Researcher: An arginine reaches out from a loop at this site, beside a hydrophobic stretch of helix. The target is a GNAT family N-acetyltransferase from Acidithiobacillus, and the design is a 63-residue minibinder.

Target sequence: MHFAFAPLCRKQPRDNFQCGEAELERWIKEKALQQQKKGLSRTFALLDDEHPEVMVGFYSLSADSLSPSVFPDQFSHQYPSQYPIPAIRLVRLARHNEYKGKRIGGLLLIDALKCSVDSSKKIGVAVIVVDAKTFTAKNFYQRYGFRIFPDNSMMLWMRIKDAELTLAPITETPAL

Starting binder: MTAEEYQRKADELLAQLPPELREDILMVFRVYTGGLDKDDAELMRRFYEFVKAQHNLYMANNQ

A model of the two together, with the target as the first chain:
């Protein structure tokens, strides 16, 4: 398998996407490009050269901001009270049913982190946030180092700094 | 440090992680670096550093 990420565009195969979630299936087929054109989200597709007729998976990112008060005190004390903390929200992450068991979720999440770190070099972003809709999703995000919020255990966050440190070994450019 | 020494250090840290995360780390590393060659000391250094970074995040969250 030869996987590659690319920004969502019209020529990618979306019409047969099946992940088991009807809302996500409909969204990638009917809404994703329209919302991207409107600036509501940015979507990135995972493609497989050996299966060009199938979109392997996708993730979507949007801008967000959160009150300092939702974070642990140790984090929030470095910011003025009542001023929003800039964030990137991972709003959607899905893999095609044909790739179940092939560890696509991890690839999608790591690329979402990489995209978020890259974006943070151009605009102010302090954290990445995600909503877990199931305990399985929560456990998945927690394995990758996301932390729960004190007052909402189904919403999780990670510092951009931690994402950047985690990714450095796989993004190094060879010195030669 | 040798490729074998890096592999041993990485394996020690991987053993402390859930099996699902271990397999994800391997998959991600192969995709982003083009593969895993146990005789390549520089590649094994990068692998060890990636495993260590994942391990640090996991343990910090007490997960």
């Amino acid at each position: 398998m030869h996987f590659a990420f690319a920004p969502l565009c019209r020529k990618q195969p979306r019409d047969n996407f099946q992940c088991g979630e009807a809302e996500l299936e409909r969204w990638i087929k009917e809404k994703a490009l329209q919302q991207q054109k409107k600036g509501l989200s940015r979507t990135f597709a995972l493609l497989d050269d050996e299966h060009p007729e199938v979109m392997v998976g996708f993730y979507s990112l949007s801008a967000d901001s959160l009150s300092p008060s939702v974070f642990p005190d140790q984090f929030s004390h470095q910011y003025p009270s009542q001023y929003p903390i800039p964030a990137i929200r991972l709003v959607r992450l899905a893999r095609h049913n044909e790739y179940k068991g092939k560890r696509i979720g991890g690839l999608l999440l790591i690329d979402a982190l990489k995209c978020s770190v890259d974006s943070s070099k151009k605009i102010g972003v302090a954290v990445i946030v995600v909503d877990a809709k199931t305990f399985t999703a929560k456990n998945f995000y927690q394995r990758y180092g996301f932390r729960i919020f004190p007052d909402n255990s189904m919403m999780l966050w990670m510092r951009i700094k931690d994402a950047e440190l985690t990714l450095a070994p796989i993004t190094e450019t060879p010195a030669l | 440090m040798t490729a074998e020494e890096y592999q041993r250090k990485a394996d020690e840290l991987l053993a402390q992680l859930p099996p699902e995360l271990r397999e994800d780390i391997l998959m991600v590393f192969r995709v982003y670096t083009g593969g895993l060659d146990k005789d390549d000391a520089e590649l094994m250094r990068r692998f060890y550093e990636f495993v260590k970074a994942q391990h640090n995040l996991y343990m910090a969250n007490n997960q």

How do they meet?

Modeller: That arginine, target Arg103, pairs with binder Asp24. The binder's second helix covers target Leu107, Ile110 and Tyr144, while its third runs past target Thr166, Pro169 and Ile170. The structures are computed, and every effect reflects a prediction of interface quality rather than a measurement.

Researcher: In the second helix, binder Tyr32 touches target Ile110 and Ile170 and hydrogen-bonds to Asp111. What does Tyr32Val do?

Modeller: It is predicted to weaken binding, so tyrosine stays. Valine retains only the Ile170 contact, probably because it has neither the reach to span the patch nor a hydroxyl for the aspartate.

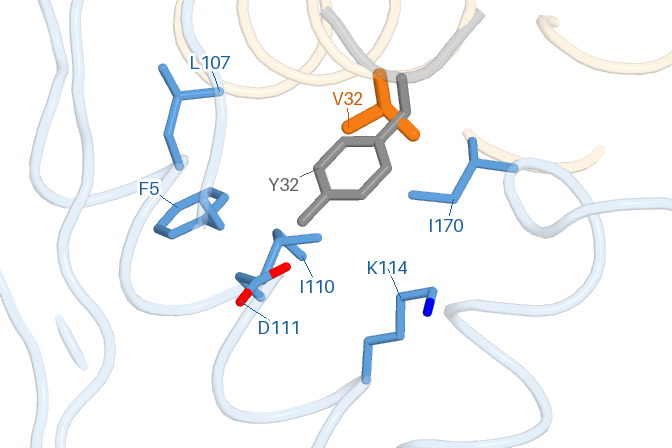
Tyr32Val near target Ile110, Asp111 and Ile170, with the old side chain gray, the new one orange and target residues blue. Each close-up shows one of several predicted models, with close polar atoms joined by dashes; only those that persist from model to model count as bonds in the text.

Researcher: And Gln63Val, at the binder's tip, where glutamine has no lasting contact with the target?

Modeller: Predicted binding is essentially unchanged. Valine finds no steady partner either, and the mutation is not kept.

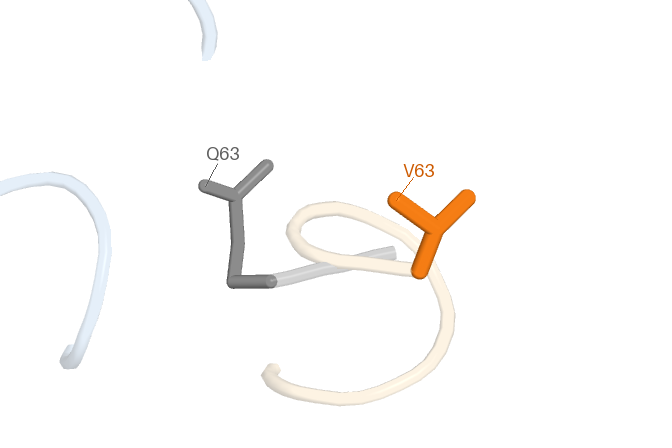
Gln63Val, with the old binder overlaid on the new pose and no target residue near enough to draw.

Researcher: Binder Glu49, in the third helix, rests against target Pro169. What about Glu49Asp?

Modeller: The modelled interface holds level, and glutamate remains. Aspartate still touches Pro169 but lies near the like charge of target Glu172, whose backbone gains a hydrogen bond from binder Arg46. Those effects may offset each other.

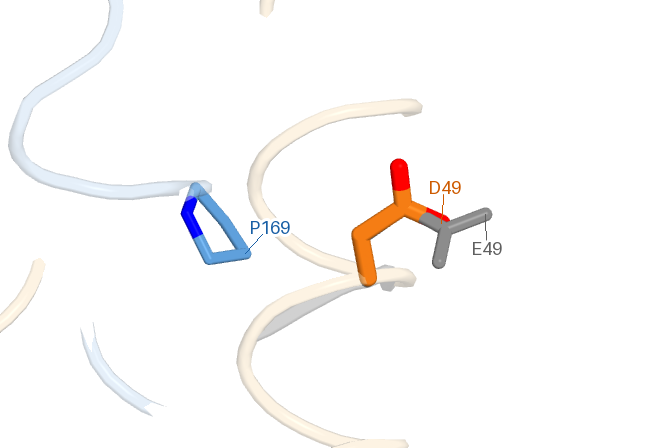
Glu49Asp beside target Pro169.

Researcher: Phe29Tyr adds a hydroxyl to a binder ring that meets target Ile170. How does it fare?

Modeller: The modelled interface deteriorates, so phenylalanine stays. Tyrosine still meets Ile170, but binder Leu21 loses target Arg143, and binder Arg46 loses its salt bridge to target Glu172. Accommodating the hydroxyl may disturb how the helices sit.

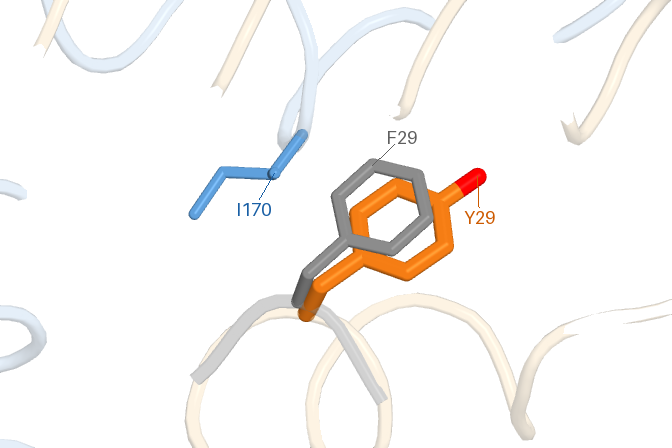
Phe29Tyr beside target Ile170.

Researcher: Binder Val28 lies against target Leu107 and Ile110. What happens with Val28Ile?

Modeller: This is predicted to strengthen binding, and the mutant becomes the best design so far. Isoleucine keeps those neighbours and also reaches target Gly106 and Tyr144. Its extra carbon probably fills spare room in the hydrophobic patch, where glycine has no side chain to obstruct it.

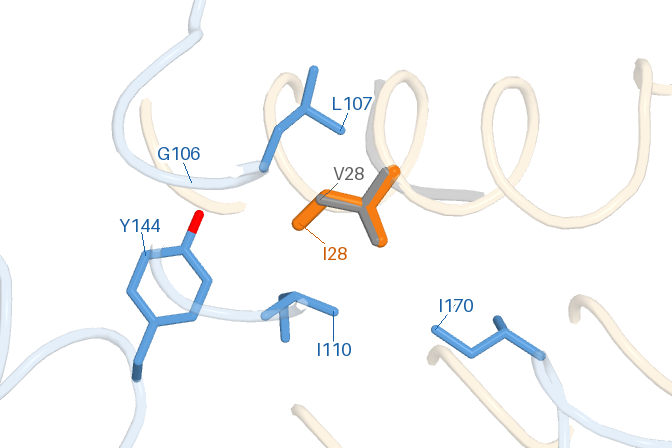
Val28Ile among target Gly106, Leu107, Ile110 and Tyr144.

Researcher: In that design, binder Val31 touches target Phe3 and Leu107, and binder Glu49 touches target Pro169. What does Val31Leu+Glu49Ser give?

Modeller: Weaker predicted binding, so neither is kept. Leucine holds Leu107 but loses Phe3, while serine still meets Pro169. Leucine's different branching may fit less well, although the pair leaves the responsibility unresolved.

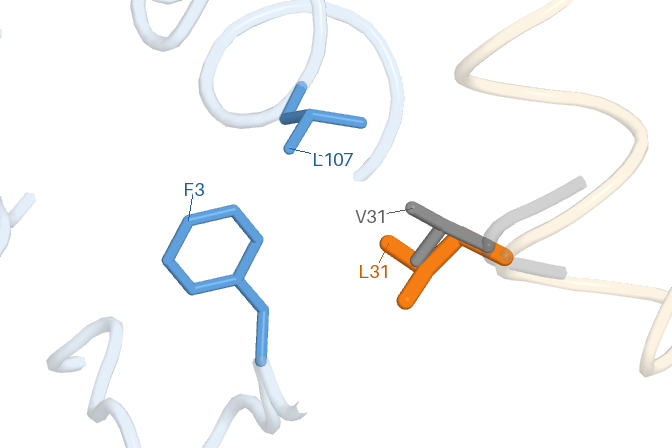
Val31Leu near target Phe3 and Leu107.

Researcher: What about Asn56Lys+Asn61Ala in the third helix? Binder Asn56 has no steady target partner, while Asn61 hydrogen-bonds to the backbone of target Gly145 and Phe146.

Modeller: The modelled interface improves, and both mutations carry forward. Lys56 stays out of regular contact, Ala61 touches Gly145 without those hydrogen bonds, and binder Gln54 gains one to target Thr166. The contacts don't readily explain the gain. Both replacements favor helices more than asparagine does, which may help, but neither can be credited alone.

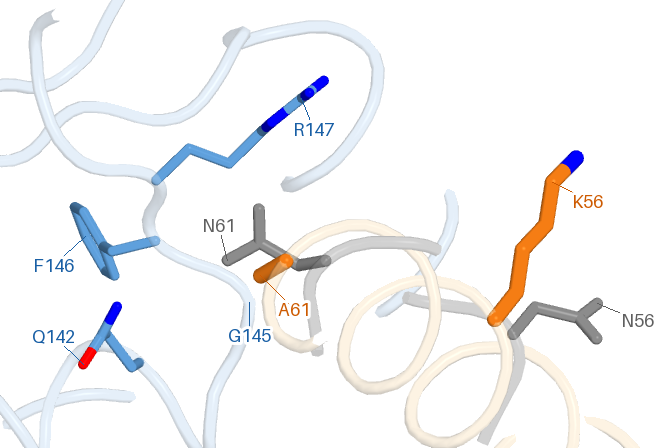
Asn56Lys+Asn61Ala with target Gln142, Gly145, Phe146 and Arg147.

Researcher: With binder Gln54 now hydrogen-bonded to target Thr166, how does Gln54Trp do?

Modeller: It is predicted to weaken binding and is dropped. Tryptophan touches target Ile110, Tyr144 and Thr166, but the hydrogen bond goes and binder Ile28 loses Tyr144. The bulky ring may intrude on a patch that is already well filled.

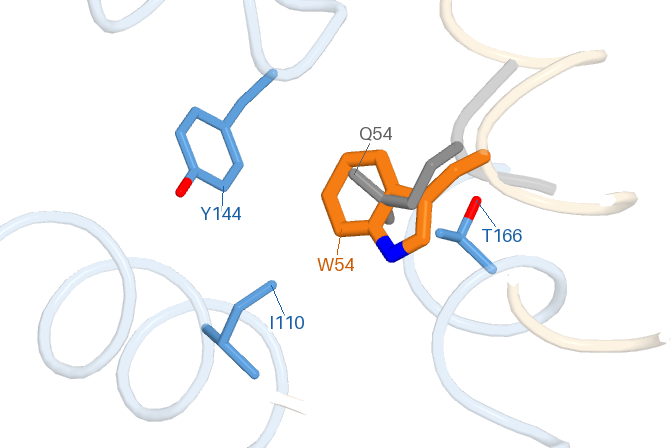
Gln54Trp near target Ile110, Tyr144 and Thr166.

Researcher: Binder Ile28 sits among target Gly106, Leu107, Ile110 and Tyr144. What follows from Ile28Pro?

Modeller: The modelled interface deteriorates sharply, so isoleucine stays. Proline reaches only Leu107 and Ile110, and binder Glu20 loses its backbone hydrogen bond to target Arg103. Lacking an amide hydrogen, proline probably distorts the second helix as well as filling less space.

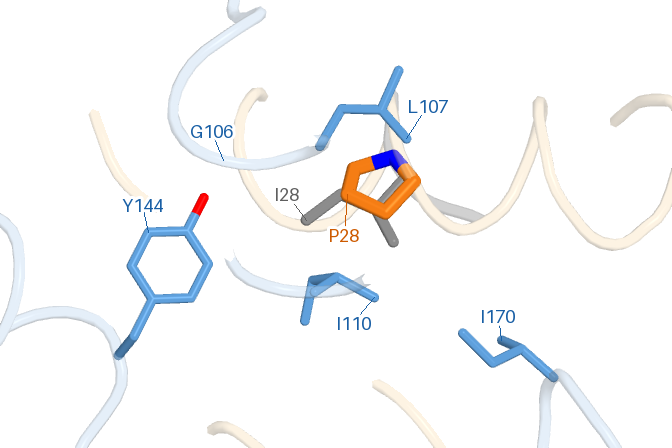
Ile28Pro among target Gly106, Leu107, Ile110 and Tyr144.

Researcher: Besides that backbone bond, binder Glu20 forms a salt bridge with target Arg143. What does Glu20Gln change?

Modeller: Little in predicted binding, and it is not adopted. Glutamine preserves the backbone bond and hydrogen-bonds to Arg143, suggesting that a neutral polar partner is enough here.

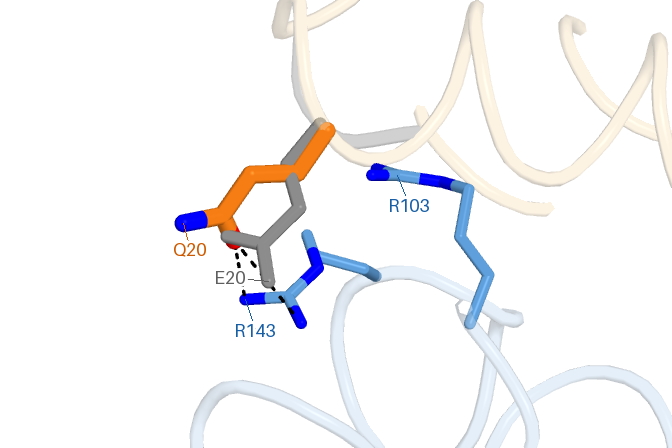
Glu20Gln with target Arg103 and Arg143.

Researcher: And Glu49Asn, at the binder position that leans on target Pro169?

Modeller: The modelled interface is about as good as before, so glutamate stays. Asparagine maintains the proline contact, which apparently needs no negative charge. Binder Gln54 loses its bond to target Thr166 without evident cost.

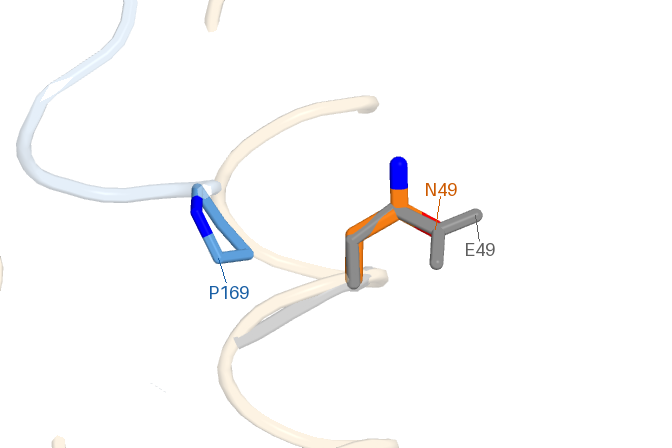
Glu49Asn beside target Pro169.

Researcher: Glu49Lys+Asn62Leu changes that same position along with binder Asn62, which touches target Gln142 and hydrogen-bonds to its backbone. What is the result?

Modeller: The pair is predicted to weaken binding and is set aside. Lysine still meets target Pro169, but leucine has no stable target contact. Losing the polar attachment at the helix end is a plausible cause, though the charge reversal could contribute.

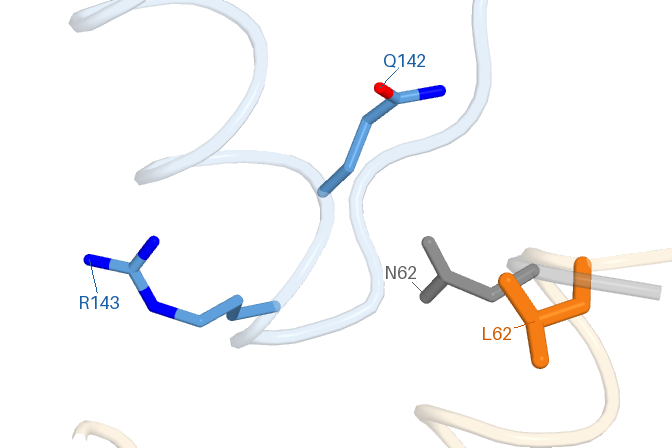
Asn62Leu near target Gln142 and Arg143.

Researcher: Binder Asp24 makes a salt bridge with target Arg103 and a hydrogen bond to target Tyr144. How does Asp24Phe fare?

Modeller: Predicted binding weakens greatly, and aspartate is retained. The ring lies against target Arg103, Gly106 and Tyr144 but makes neither polar interaction, and binder Leu21 parts from target Arg143 and Tyr144. Nonpolar contact seems a poor substitute for a carboxylate that satisfies both arginine and tyrosine.

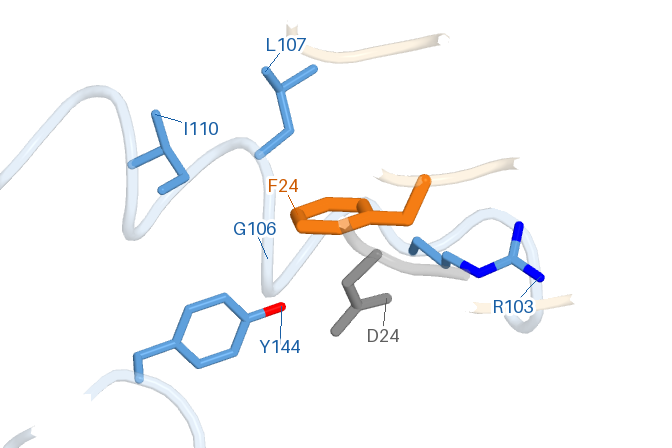
Asp24Phe among target Arg103, Gly106 and Tyr144.

Researcher: In the third helix, binder Tyr58 lies against target Arg143. What about Tyr58Asp?

Modeller: The modelled interface deteriorates markedly, so tyrosine remains. Aspartate only grazes Arg143, and the hydrogen bonds from binder Gln54 and Asn62 disappear. Although its charge complements arginine, it is probably too short to replace the broad aromatic surface.

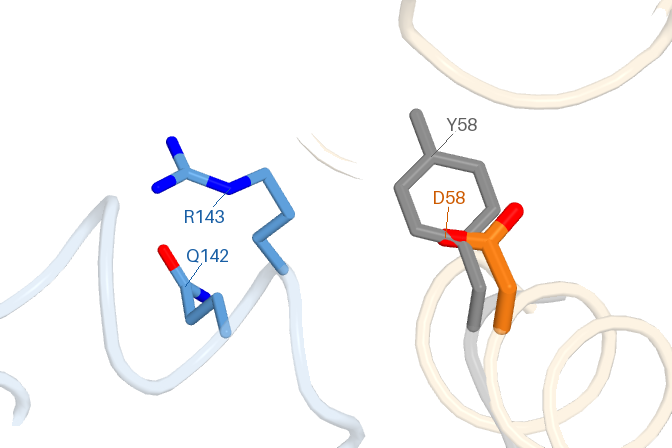
Tyr58Asp near target Gln142 and Arg143.

Researcher: Binder Ala53 touches target Thr166. What does Ala53Gln do?

Modeller: It is predicted to strengthen binding and joins the best design so far. Glutamine keeps Thr166, reaches target Leu165 and hydrogen-bonds to the backbone of target Asp162. That added reach and polar tip likely outweigh binder Leu57 losing touch with Thr166.

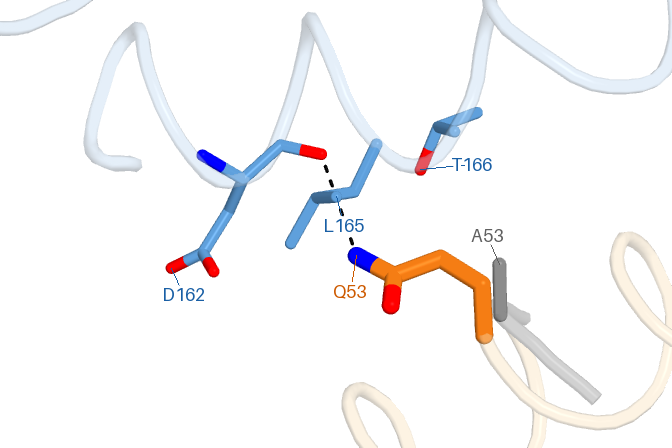
Ala53Gln with target Asp162, Leu165 and Thr166.

Researcher: Binder Phe50 rests on target Pro169 and Ile170, with binder Glu49 also on the proline. How does Glu49Lys+Phe50Leu compare?

Modeller: The modelled interface deteriorates, and both are discarded. The new side chains keep those partners, but binder Ile28 loses target Gly106, binder Phe29 loses target Ile170, and binder Tyr32 loses its bond to target Asp111. The second helix may sit differently, though this mutant alone cannot show which mutation is responsible.

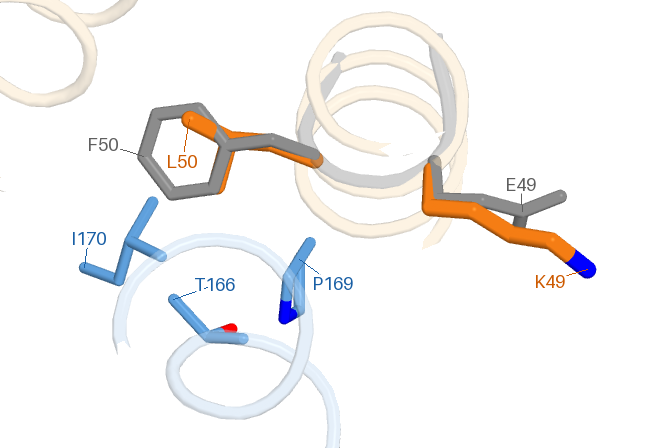
Glu49Lys+Phe50Leu near target Thr166, Pro169 and Ile170.

Researcher: What about Asp24Gly+Leu57Ile? Binder Asp24 links target Arg103 and Tyr144, and binder Leu57 touches target Asp162.

Modeller: Together they are predicted to weaken binding severely, so neither carries forward. The binder shifts: Gly24 makes a backbone hydrogen bond with the backbone of target Arg143, and binder Glu23 moves from Arg103 to Arg143. Ile57 touches target Asp162 and Leu165. Losing the carboxylate and loosening the helix with glycine is a likely explanation, but isoleucine's share is unknown.

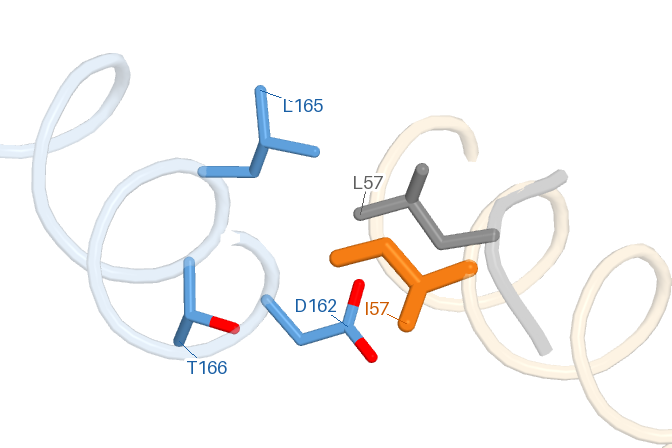
Leu57Ile near target Asp162, Leu165 and Thr166, with the old binder overlaid on the new pose.

Researcher: And Phe50Leu alone, replacing the binder ring that meets target Pro169 and Ile170?

Modeller: Binding is predicted to weaken, so phenylalanine stays. Leucine touches the same residues, yet binder Ile28 again loses target Gly106 and binder Phe29 loses target Ile170. The ring probably supports neighbouring contacts, and its removal could account for the earlier result with Glu49Lys.

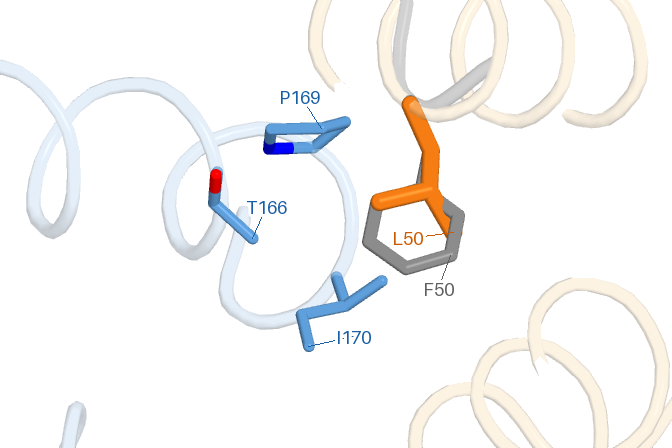
Phe50Leu near target Thr166, Pro169 and Ile170.

Researcher: Which design comes out best overall?

Modeller: The one carrying Val28Ile+Ala53Gln+Asn56Lys+Asn61Ala. Its interface is predicted with confidence and is far better than the modelled starting one.

Final binder: MTAEEYQRKADELLAQLPPELREDILMIFRVYTGGLDKDDAELMRRFYEFVKQQHKLYMAANQ

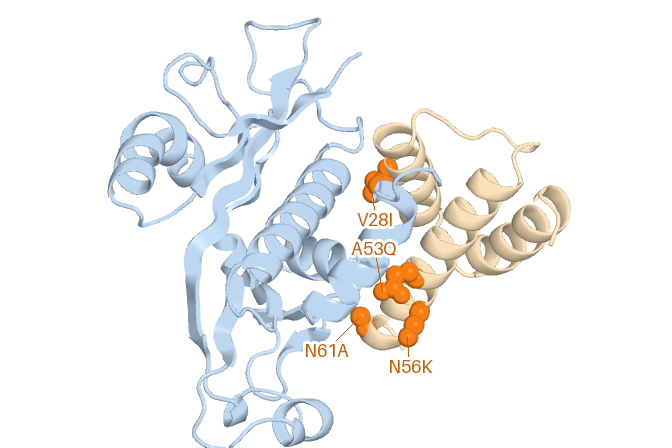
The whole final complex, with the target pale blue, the binder pale orange and side chains that differ from the start as orange spheres.

Researcher: What does this target want from a binder?

Modeller: On the binder's second helix, the predictions favor Asp24 as a carboxylate partner for target Arg103 and Tyr144, and Ile28 to fill the hydrophobic patch by target Gly106 and Ile110. They also favor binder Phe29 against target Ile170, and binder Tyr32 reaching target Asp111 with its hydroxyl.

On the third helix, they favor aromatic rings at binder positions 50 and 58, the first against target Pro169 and Ile170 and the second against target Arg143, with binder Gln53 long enough to reach the target backbone. Binder Lys56 and Ala61 are supported only as a pair, and the case for keeping Val31 and Asn62 also rests on double mutants. Binder position 20 tolerates glutamine, 49 aspartate or asparagine, and 63 valine.

The predictions argue against proline at binder position 28, tryptophan at 54, shrinking the interface aromatics, or giving up the carboxylate at 24. They favor added reach where it preserves the central polar links and the hydrophobic fit around them.